# Substitutions in a minibinder against a Comamonadaceae polyketide cyclase

The binder covers a surface of a polyketide cyclase from Comamonadaceae made up of one face of a helix, the ends of neighbouring strands and several loops. The binder has 66 residues, arranged as three strands and one helix. All structures and effects on binding are computed by a predictive model, and none is measured.

Target sequence: MFFREFKTTTTASRATVWALWSDVNRWSTWNPGVEQATLVGPFAVGNSFSMTPSGQDALTTRLTHVEEGLAFTDETVLGDISVTVEHRIVPQDPGLLSIVYSARVTGPGAEHIGAAITSDFDEVLDALVKLAEREVATA

Starting binder: MKKLRKLTASIFKRDGKEVTKLKTITVEVLVASIEDKHKAKRKITKELKKFYPKNPGVFFLLGFEN

Here is the predicted structure of the unmutated complex.
Amino acid sequence: MFFREFKTTTTASRATVWALWSDVNRWSTWNPGVEQATLVGPFAVGNSFSMTPSGQDALTTRLTHVEEGLAFTDETVLGDISVTVEHRIVPQDPGLLSIVYSARVTGPGAEHIGAAITSDFDEVLDALVKLAEREVATA
Amino acid sequence: MKKLRKLTASIFKRDGKEVTKLKTITVEVLVASIEDKHKAKRKITKELKKFYPKNPGVFFLLGFEN
């Protein structure tokens, strides 16, 4: 089993971060790990979206938890391999949020697969918060 | 501004209940934008498919090093 947590801080509002997360169709414009993503219908538990990691075949990913404005979890299952990523907004101080991604991989090769999948997660978090901060400041 | 980044490709083989890492390849890529990263990953994946054509169970995971 693989587990690793990634976090960063931001001055962006909870609403701005949530808007970027819940707009799955925009993920490819800021997320360096996602070449294409498509969600049809609501950003809600039980719904699935297509997600194409950069340079790879499209995957189907399921929303397993959604707490609007606070957290969501997605799961991708490939046979005996399960990849789960929890995303959370945690108030840190007045005007400061901590953004936390928790990745878990189970199944054959979980440690190697987890390390590879999450190798750019620090960059993903940095891209998210920089975009969120710029949309508040310049929009 | 363009930066020289290391792109790592991990090559795996799934054989039933086992997954084995076959090889890791690192290449250097000039990157100025998110699109440069997508293009680099796409290019390397296409090249890897030439070396592992129709090889059941082989898959690739790509990521940039920090």
């Amino acid at each position: 089993m693989f587990f690793r947590e990634f976090k960063t801080t931001t001055t962006a509002s909870r609403a701005t971060v949530w808007a970027l997360w819940s707009d799955v169709n925009r993920w490819s414009t800021w997320n360096p790990g996602v070449e294409q993503a498509t969600l049809v219908g609501p950003f809600a538990v039980g719904n699935s979206f297509s997600m194409t990691p950069s340079g790879q075949d499209a995957l189907t990913t399921r929303l397993t938890h959604v707490e609007e404005g606070l957290a969501f979890t997605d799961e991708t299952v490939l046979g005996d391999i399960s990849v789960t990523v929890e995303h959370r907004i945690v108030p840190q101080d007045p005007g400061l949020l901590s953004i936390v991604y928790s990745a878990r991989v189970t199944g054959p090769g979980a440690e190697h697969i987890g390390a590879a999948i999450t190798s750019d997660f620090d960059e993903v978090l940095d891209a998210l918060v920089k975009l969120a901060e710029r949309e508040v400041a310049t929009a | 501004m363009k930066k020289l980044r290391k792109l790592t490709a991990s090559i795996f083989k799934r054989d039933g209940k086992e997954v084995t890492k076959l090889k890791t390849i690192t290449v250097e890529v000039l990157v100025a934008s998110i699109e440069d990263k997508h293009k680099a990953k796409r290019k390397i994946t296409k090249e890897l498919k030439k070396f592992y054509p129709k090889n059941p169970g082989v898959f690739f995971l790509l990521g940039f090093e920090n």

Substitutions always refer to the binder. Each variant is built on the running best and compared with it. The first running best is the starting design, which the model cannot place on the target with confidence.

## The binder's sheet and the start of its helix

L61V shortens a hydrophobic side chain in strand 3, with no reliable starting contacts to compare. If we introduce L61V, the model predicts steady binding, and the starting design is kept. V61 lies against target A116, but this contact apparently does too little to improve the interface as a whole.

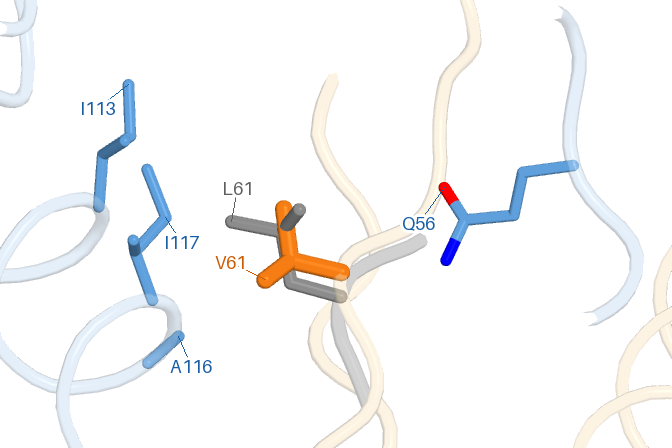
L61V near target Q56, I113, A116 and I117, with the old side chain gray, the new one orange and target residues blue. Each close-up shows one of several predicted models, with close polar atoms joined by dashes; the text counts only contacts that most of the models share.

R14L in strand 1, E18K in strand 2 and H38R in the helix come together, again at positions without reliable contacts. Predicted binding of this mutant is enhanced, and it becomes the running best. L14 rests on target G79, K18 grazes target D80, and R38 lies against target P32 while hydrogen bonding to the backbone of N31 and P32. Arginine's reach and the replacement of a negative charge beside an aspartate may both help, although no single substitution can be credited.

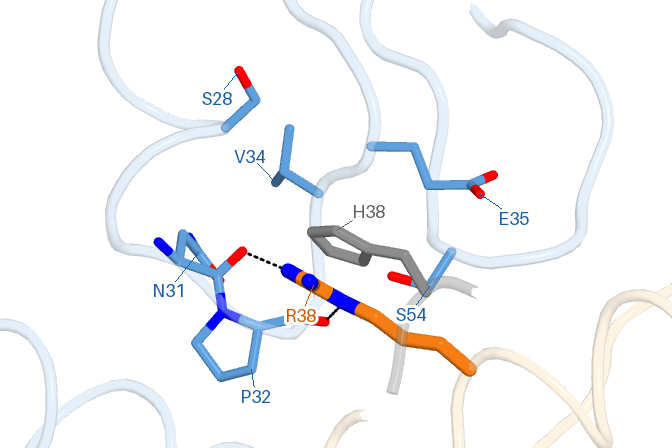
H38R beside target S28, N31, P32, V34, E35 and S54.

V19K replaces a strand 2 valine that sits against target I81 and P108. The variant is predicted to engage the target far less strongly than the running best and is discarded. It no longer has a dependable placement on the target, probably because a long, charged side chain fits poorly in this close, nonpolar space.

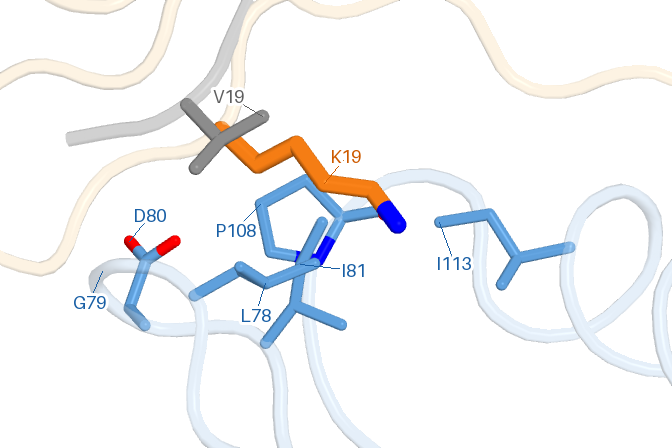
V19K, laid onto the earlier design's pose, with target L78, D80, I81, P108 and I113.

F64S removes an aromatic ring from strand 3, where the binder's backbone hydrogen bonds to target S119. Predicted affinity stays about level with the running best, which is retained. S64 keeps the bond, as suits a contact that needs no side chain. Elsewhere, binder F12 and V19 gain contacts with target H112 and G109, respectively, while binder K17 loses its backbone bond to target D80.

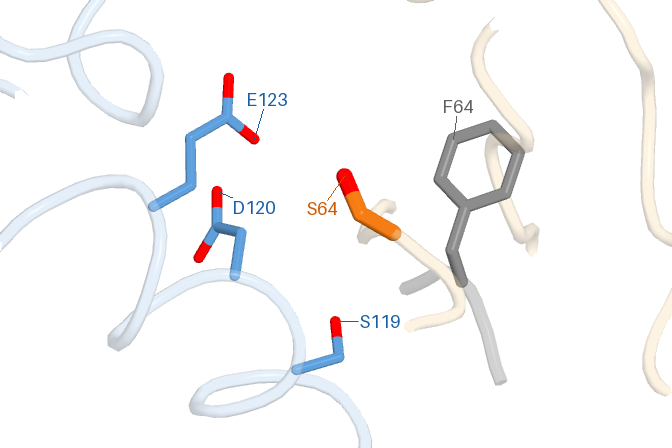
F64S near target S119, D120 and E123.

I34G removes a helix side chain that leans on target P32. The predicted effect on binding is unfavorable, and the substitution is dropped. The model cannot settle on a position for this variant. Glycine tends to loosen helices, which may matter more than the missing contact.

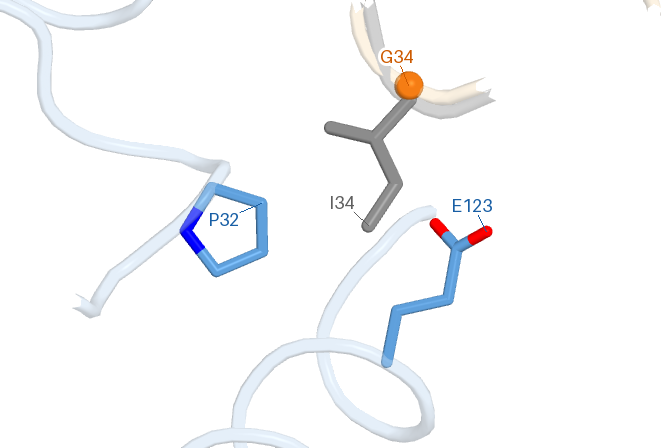
I34G with target P32 and E123.

## The hairpin loop and the binder's strands

K17R alters the loop between strands 1 and 2, where the backbone hydrogen bonds to the backbone of target D80. With this substitution, the model expects binding to hold steady, so K17 stays. R17 makes the same bond and retains the positive charge, which probably explains the lack of effect.

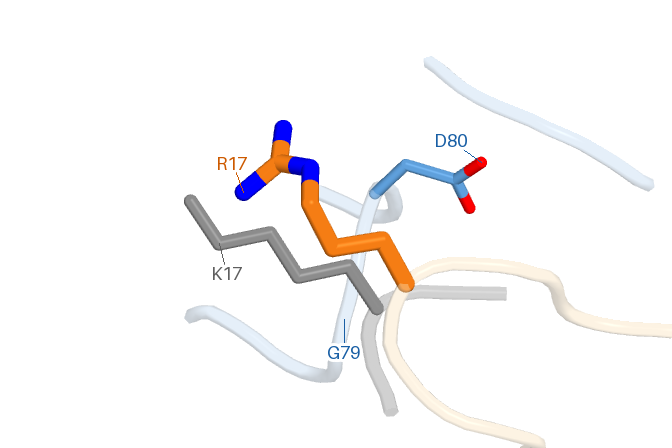
K17R beside target G79 and D80.

F12R, F59Y and N66G are combined. Binder F12 in strand 1 contacts target I113, F59 in strand 3 contacts target L78, and the terminal N66 brushes target R4 and S119. Predicted binding is greatly diminished, and none of the three is kept. The variant has no trustworthy docking position. Adding a charge and a hydroxyl at hydrophobic contacts is a plausible cause, but the individual effects are not separated here.

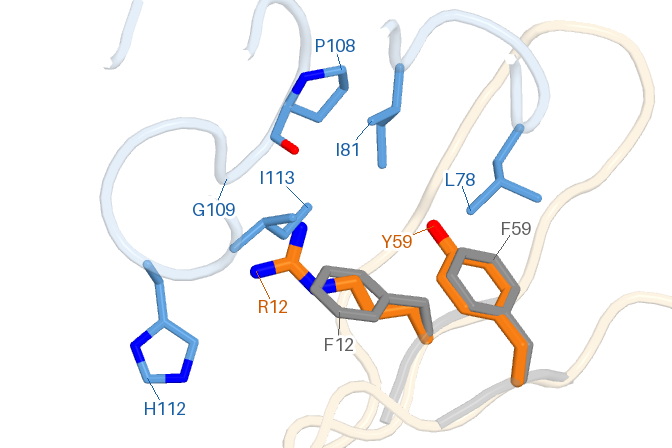
F12R and F59Y, laid onto the earlier design's pose, with target L78, I81, G109, H112 and I113.

G63Q adds a side chain to strand 3 where glycine lightly touches target A116 and S119. The variant is modelled as engaging the target less strongly than the running best and is set aside. Its placement becomes uncertain. The strand may pass too close to the target helix to leave room for glutamine.

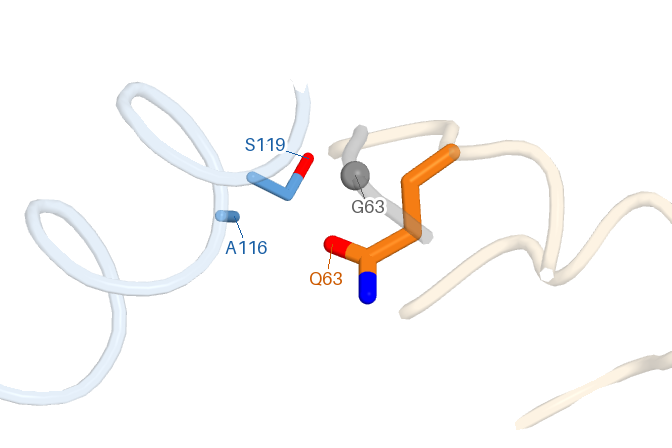
G63Q facing target A116 and S119.

K21L and K23D replace two strand 2 lysines, neither in consistent contact with the target. Predicted affinity rises above the running best, and both are carried forward. L21 now meets target H112, whereas D23 makes no lasting contact. Binder F12 also gains target G109, and binder R42 bonds to the backbone of target Q56, although binder K41 leaves target S54. Leucine against the histidine ring offers a reasonable explanation, but an indirect contribution from D23 remains possible.

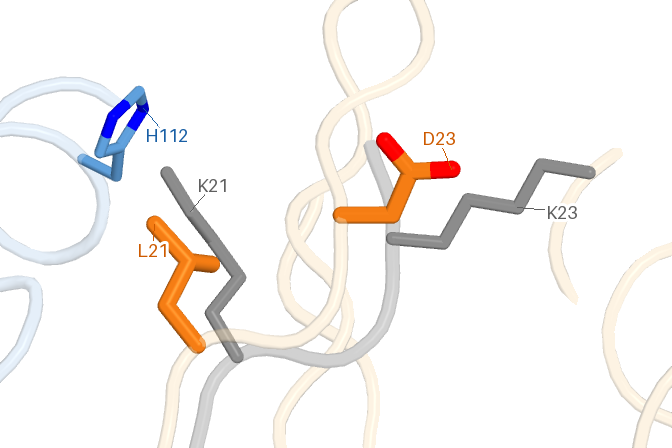
K21L and K23D with target H112.

F59Y, now alone, adds a hydroxyl to the ring that contacts target L78. Its computed effect on binding is unfavorable, so F59 remains. Y59 still touches L78, but neighbouring contacts shift: among other changes, binder F12 loses target G109 and binder V19 loses its backbone bond to target D80. The hydroxyl gains no hydrogen bond to the target and may be awkward in these nonpolar surroundings.

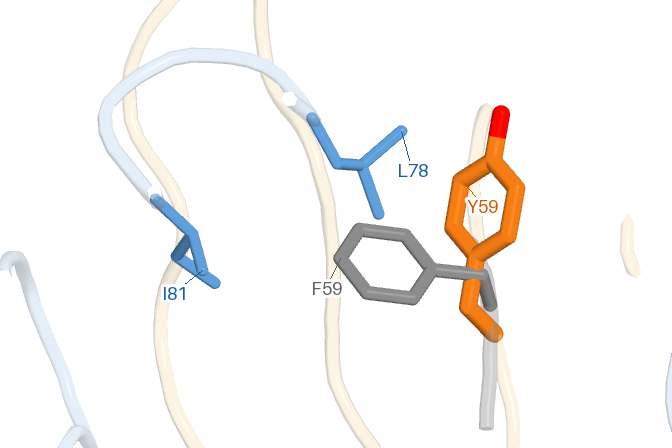
F59Y beside target L78 and I81.

L61V returns in the current background, where the leucine lies against target I113. If we introduce it here, the model predicts tighter binding, and the variant becomes the running best. V61 keeps the I113 contact, and binder L62 now rests on target Q56, while binder R42 loses its bond to that residue's backbone. Valine favors strands and may let this one seat better. Its neutral result in the starting design suggests that the benefit depends on the surrounding interface.

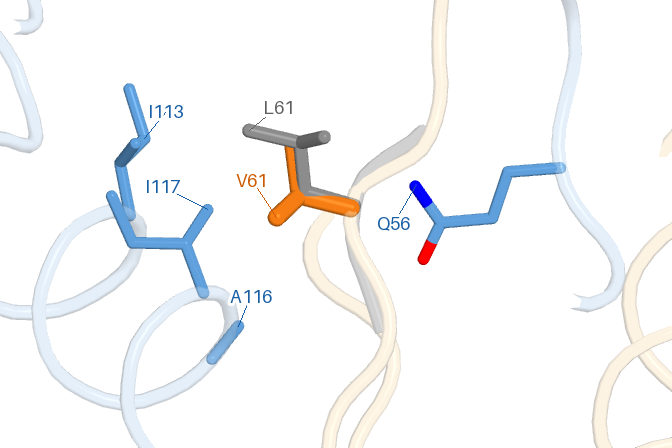
L61V in this background, with target Q56, I113, A116 and I117.

V19L enlarges a residue that contacts target I81 and bonds through its backbone to target D80. The variant is predicted to bind much less strongly than the running best and is not retained. L19 reaches target I81, P108, G109 and I113, but the D80 bond is gone, as is the backbone bond from binder L62 to target Q56. The larger side chain probably wedges the strand out of position. Together with V19K, this suggests a size limit that applies even to hydrophobic residues.

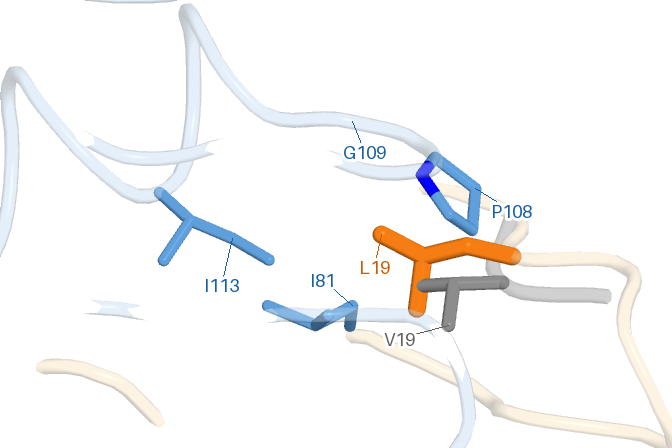
V19L, with the old binder laid onto the new pose, among target I81, P108, G109 and I113.

T24V exchanges a hydroxyl for a methyl group at a strand 2 position that skims target H112. Predicted affinity climbs above the running best, and V24 is adopted. It sits more fully against H112, while binder L21 gives up its contact there. Because threonine and valine have similar shapes, the gain probably reflects a more nonpolar surface against the ring.

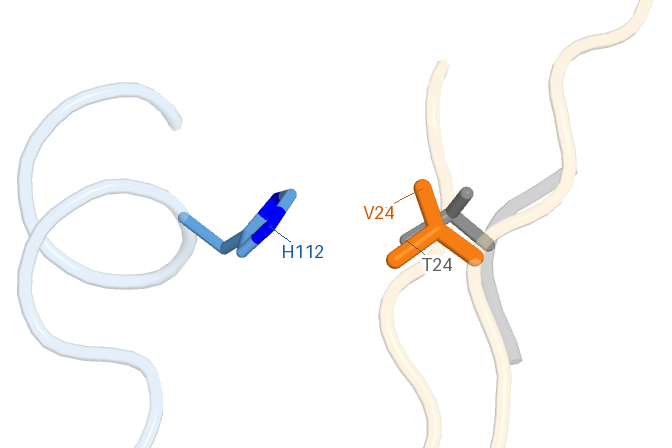
T24V next to target H112.

## Strand 1 and its neighbours

F12Y is paired with K18R. Binder F12 nestles among target I81, G109 and I113, while K18 only grazes target D80. The predicted effect is strongly unfavorable, and both are rejected. Y12 hydrogen bonds to the G109 backbone and keeps I113 but loses I81, and binder V24 loses target H112. R18 touches D80 as lightly as lysine does. The hydroxyl may pull the ring from its hydrophobic seat, although the pairing leaves the cause uncertain.

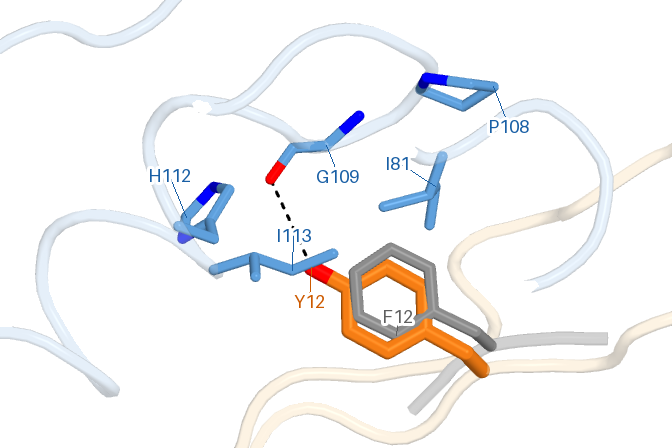
F12Y among target I81, P108, G109, H112 and I113.

R5K changes a strand 1 residue with no regular target contact. On introducing it, we see essentially steady predicted binding, and R5 is kept. K5 also stays clear of the target, so little effect is expected from exchanging one positive side chain for another.

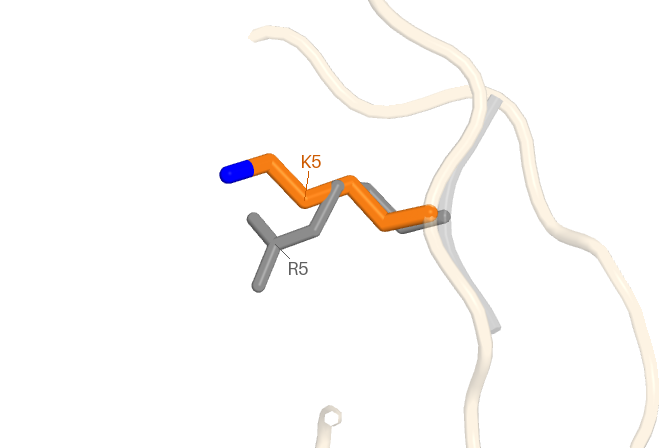
R5K, with no target residue close enough to be drawn.

F12L, L14Q and L62H come together. Binder F12 contacts target I81, G109 and I113, L14 brushes target L78 and G79, and L62 both rests on target Q56 and bonds to it through the backbone. The mutant's computed binding is sharply diminished, and the running best stands. Q14 lies against G79 and H62 preserves the Q56 interactions, but L12 retains only I113. Leucine may underfill the space that phenylalanine occupies, though the other substitutions could share responsibility.

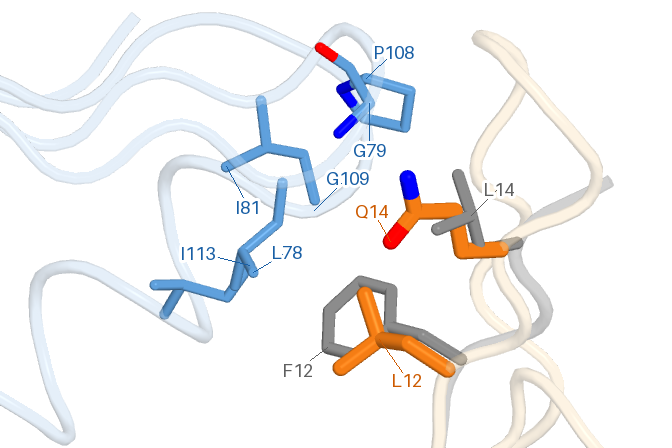
F12L and L14Q with target L78, G79, I81, G109 and I113.

## The binder's helix and the target's loops

I34S puts a small polar residue in place of the isoleucine against target P32. The variant is predicted to engage the target more strongly than the running best and replaces it. S34 makes only light contact with target P32 and E123, while binder N66 gains a hydrogen bond to the backbone of target S119. These contacts do not fully explain the gain. Bulk seems unnecessary here, and serine may relieve crowding without giving the helix as much flexibility as glycine would.

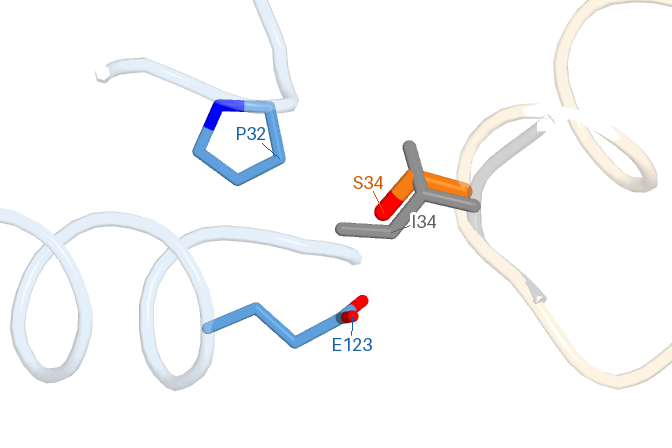
I34S near target P32 and E123.

V19A, T45N, K46N and P53A are introduced together. Binder V19 contacts target I81 and P108 and bonds through its backbone to target D80. In the helix, T45 grazes target G55, while neither K46 nor the loop residue P53 touches the target consistently. Predicted affinity rises above the running best, and all four are kept. A19 retains I81 and the D80 bond, N45 hydrogen bonds to target D57, and N46 and A53 remain away from the interface. Binder R42 gains a backbone bond with target G55, and binder K49 reaches D57. A compact residue at 19 and closer pairing with this loop could both contribute, but neither is isolated.

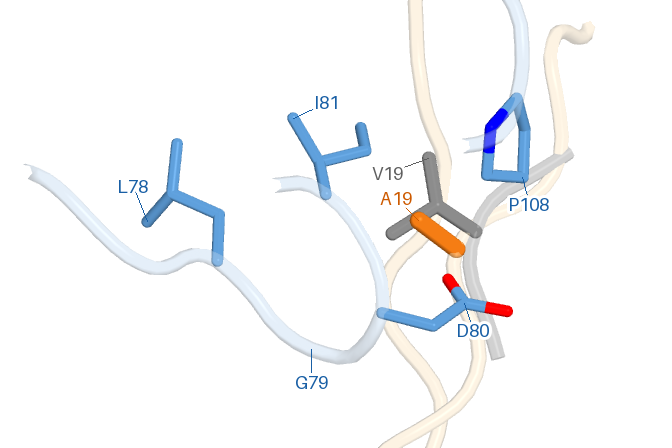
V19A with target L78, G79, D80, I81 and P108.

K41P and F60Y alter a helix residue lying against target G55 and a strand 3 residue that just reaches target Q56. The predicted effect on binding is strongly unfavorable, and neither is carried forward. Both new residues keep those contacts, but binder R38 loses target S54, R42 loses its backbone bond with target G55, and K49 loses target D57. Proline lacks the amide hydrogen a helix needs and may distort this stretch, although F60Y cannot be excluded.

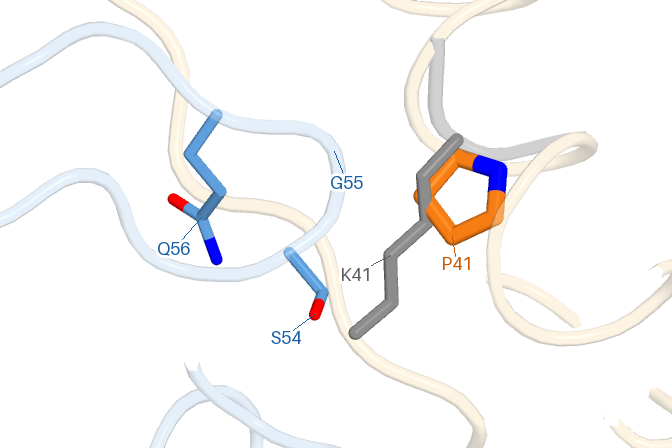
K41P beside target S54, G55 and Q56.

## The assembled interface

The best design overall is the variant that adds V19A, T45N, K46N and P53A to the previously accepted R14L, E18K, H38R, K21L, K23D, L61V, T24V and I34S. Its predicted binding is far better than that of the starting design, and its interface is modelled with confidence.

Final binder: MKKLRKLTASIFKLDGKKATLLDVITVEVLVASSEDKRKAKRKINNELKKFYAKNPGVFFVLGFEN

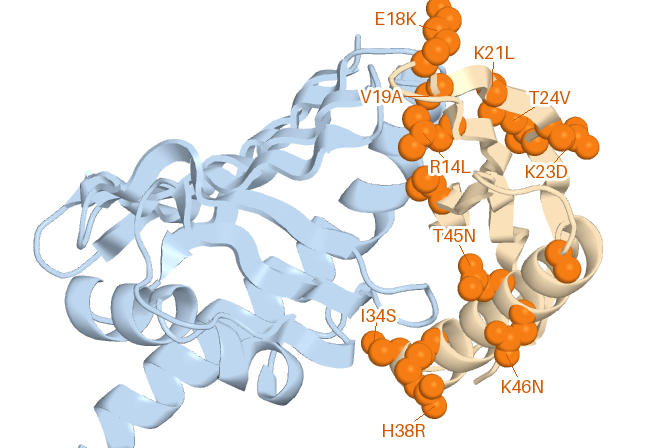
The whole final complex, with the target pale blue, the binder pale orange and side chains that differ from the start as orange spheres.

Against the target's hydrophobic patch, the predictions favor closely fitted nonpolar side chains: binder F12 against target I81, G109 and I113, F59 against L78, V61 against I113 and V24 against H112. Binder position 19 suits a small residue, alanine or valine, which leaves its backbone free to join that of K17 in bonding to target D80.

The adjoining surface takes polar partners. In the final model, binder R42 forms salt bridges with target E35 and D57, binder N45 and K49 also engage D57, and binder K37 pairs with target E123. Binder R38, K41 and L62 cover target S54, G55 and Q56, respectively. These roles rest mainly on modelled contacts rather than on single substitutions.

The predictions favor serine at binder position 34 and glycine at 63, and tolerate the changes tried at 5, 17 and 64. They disfavor lysine or leucine at 19, tyrosine at 59 and glycine at 34. With less certainty, because these changes come only in combinations, they also argue against replacing F12 or placing proline within the helix.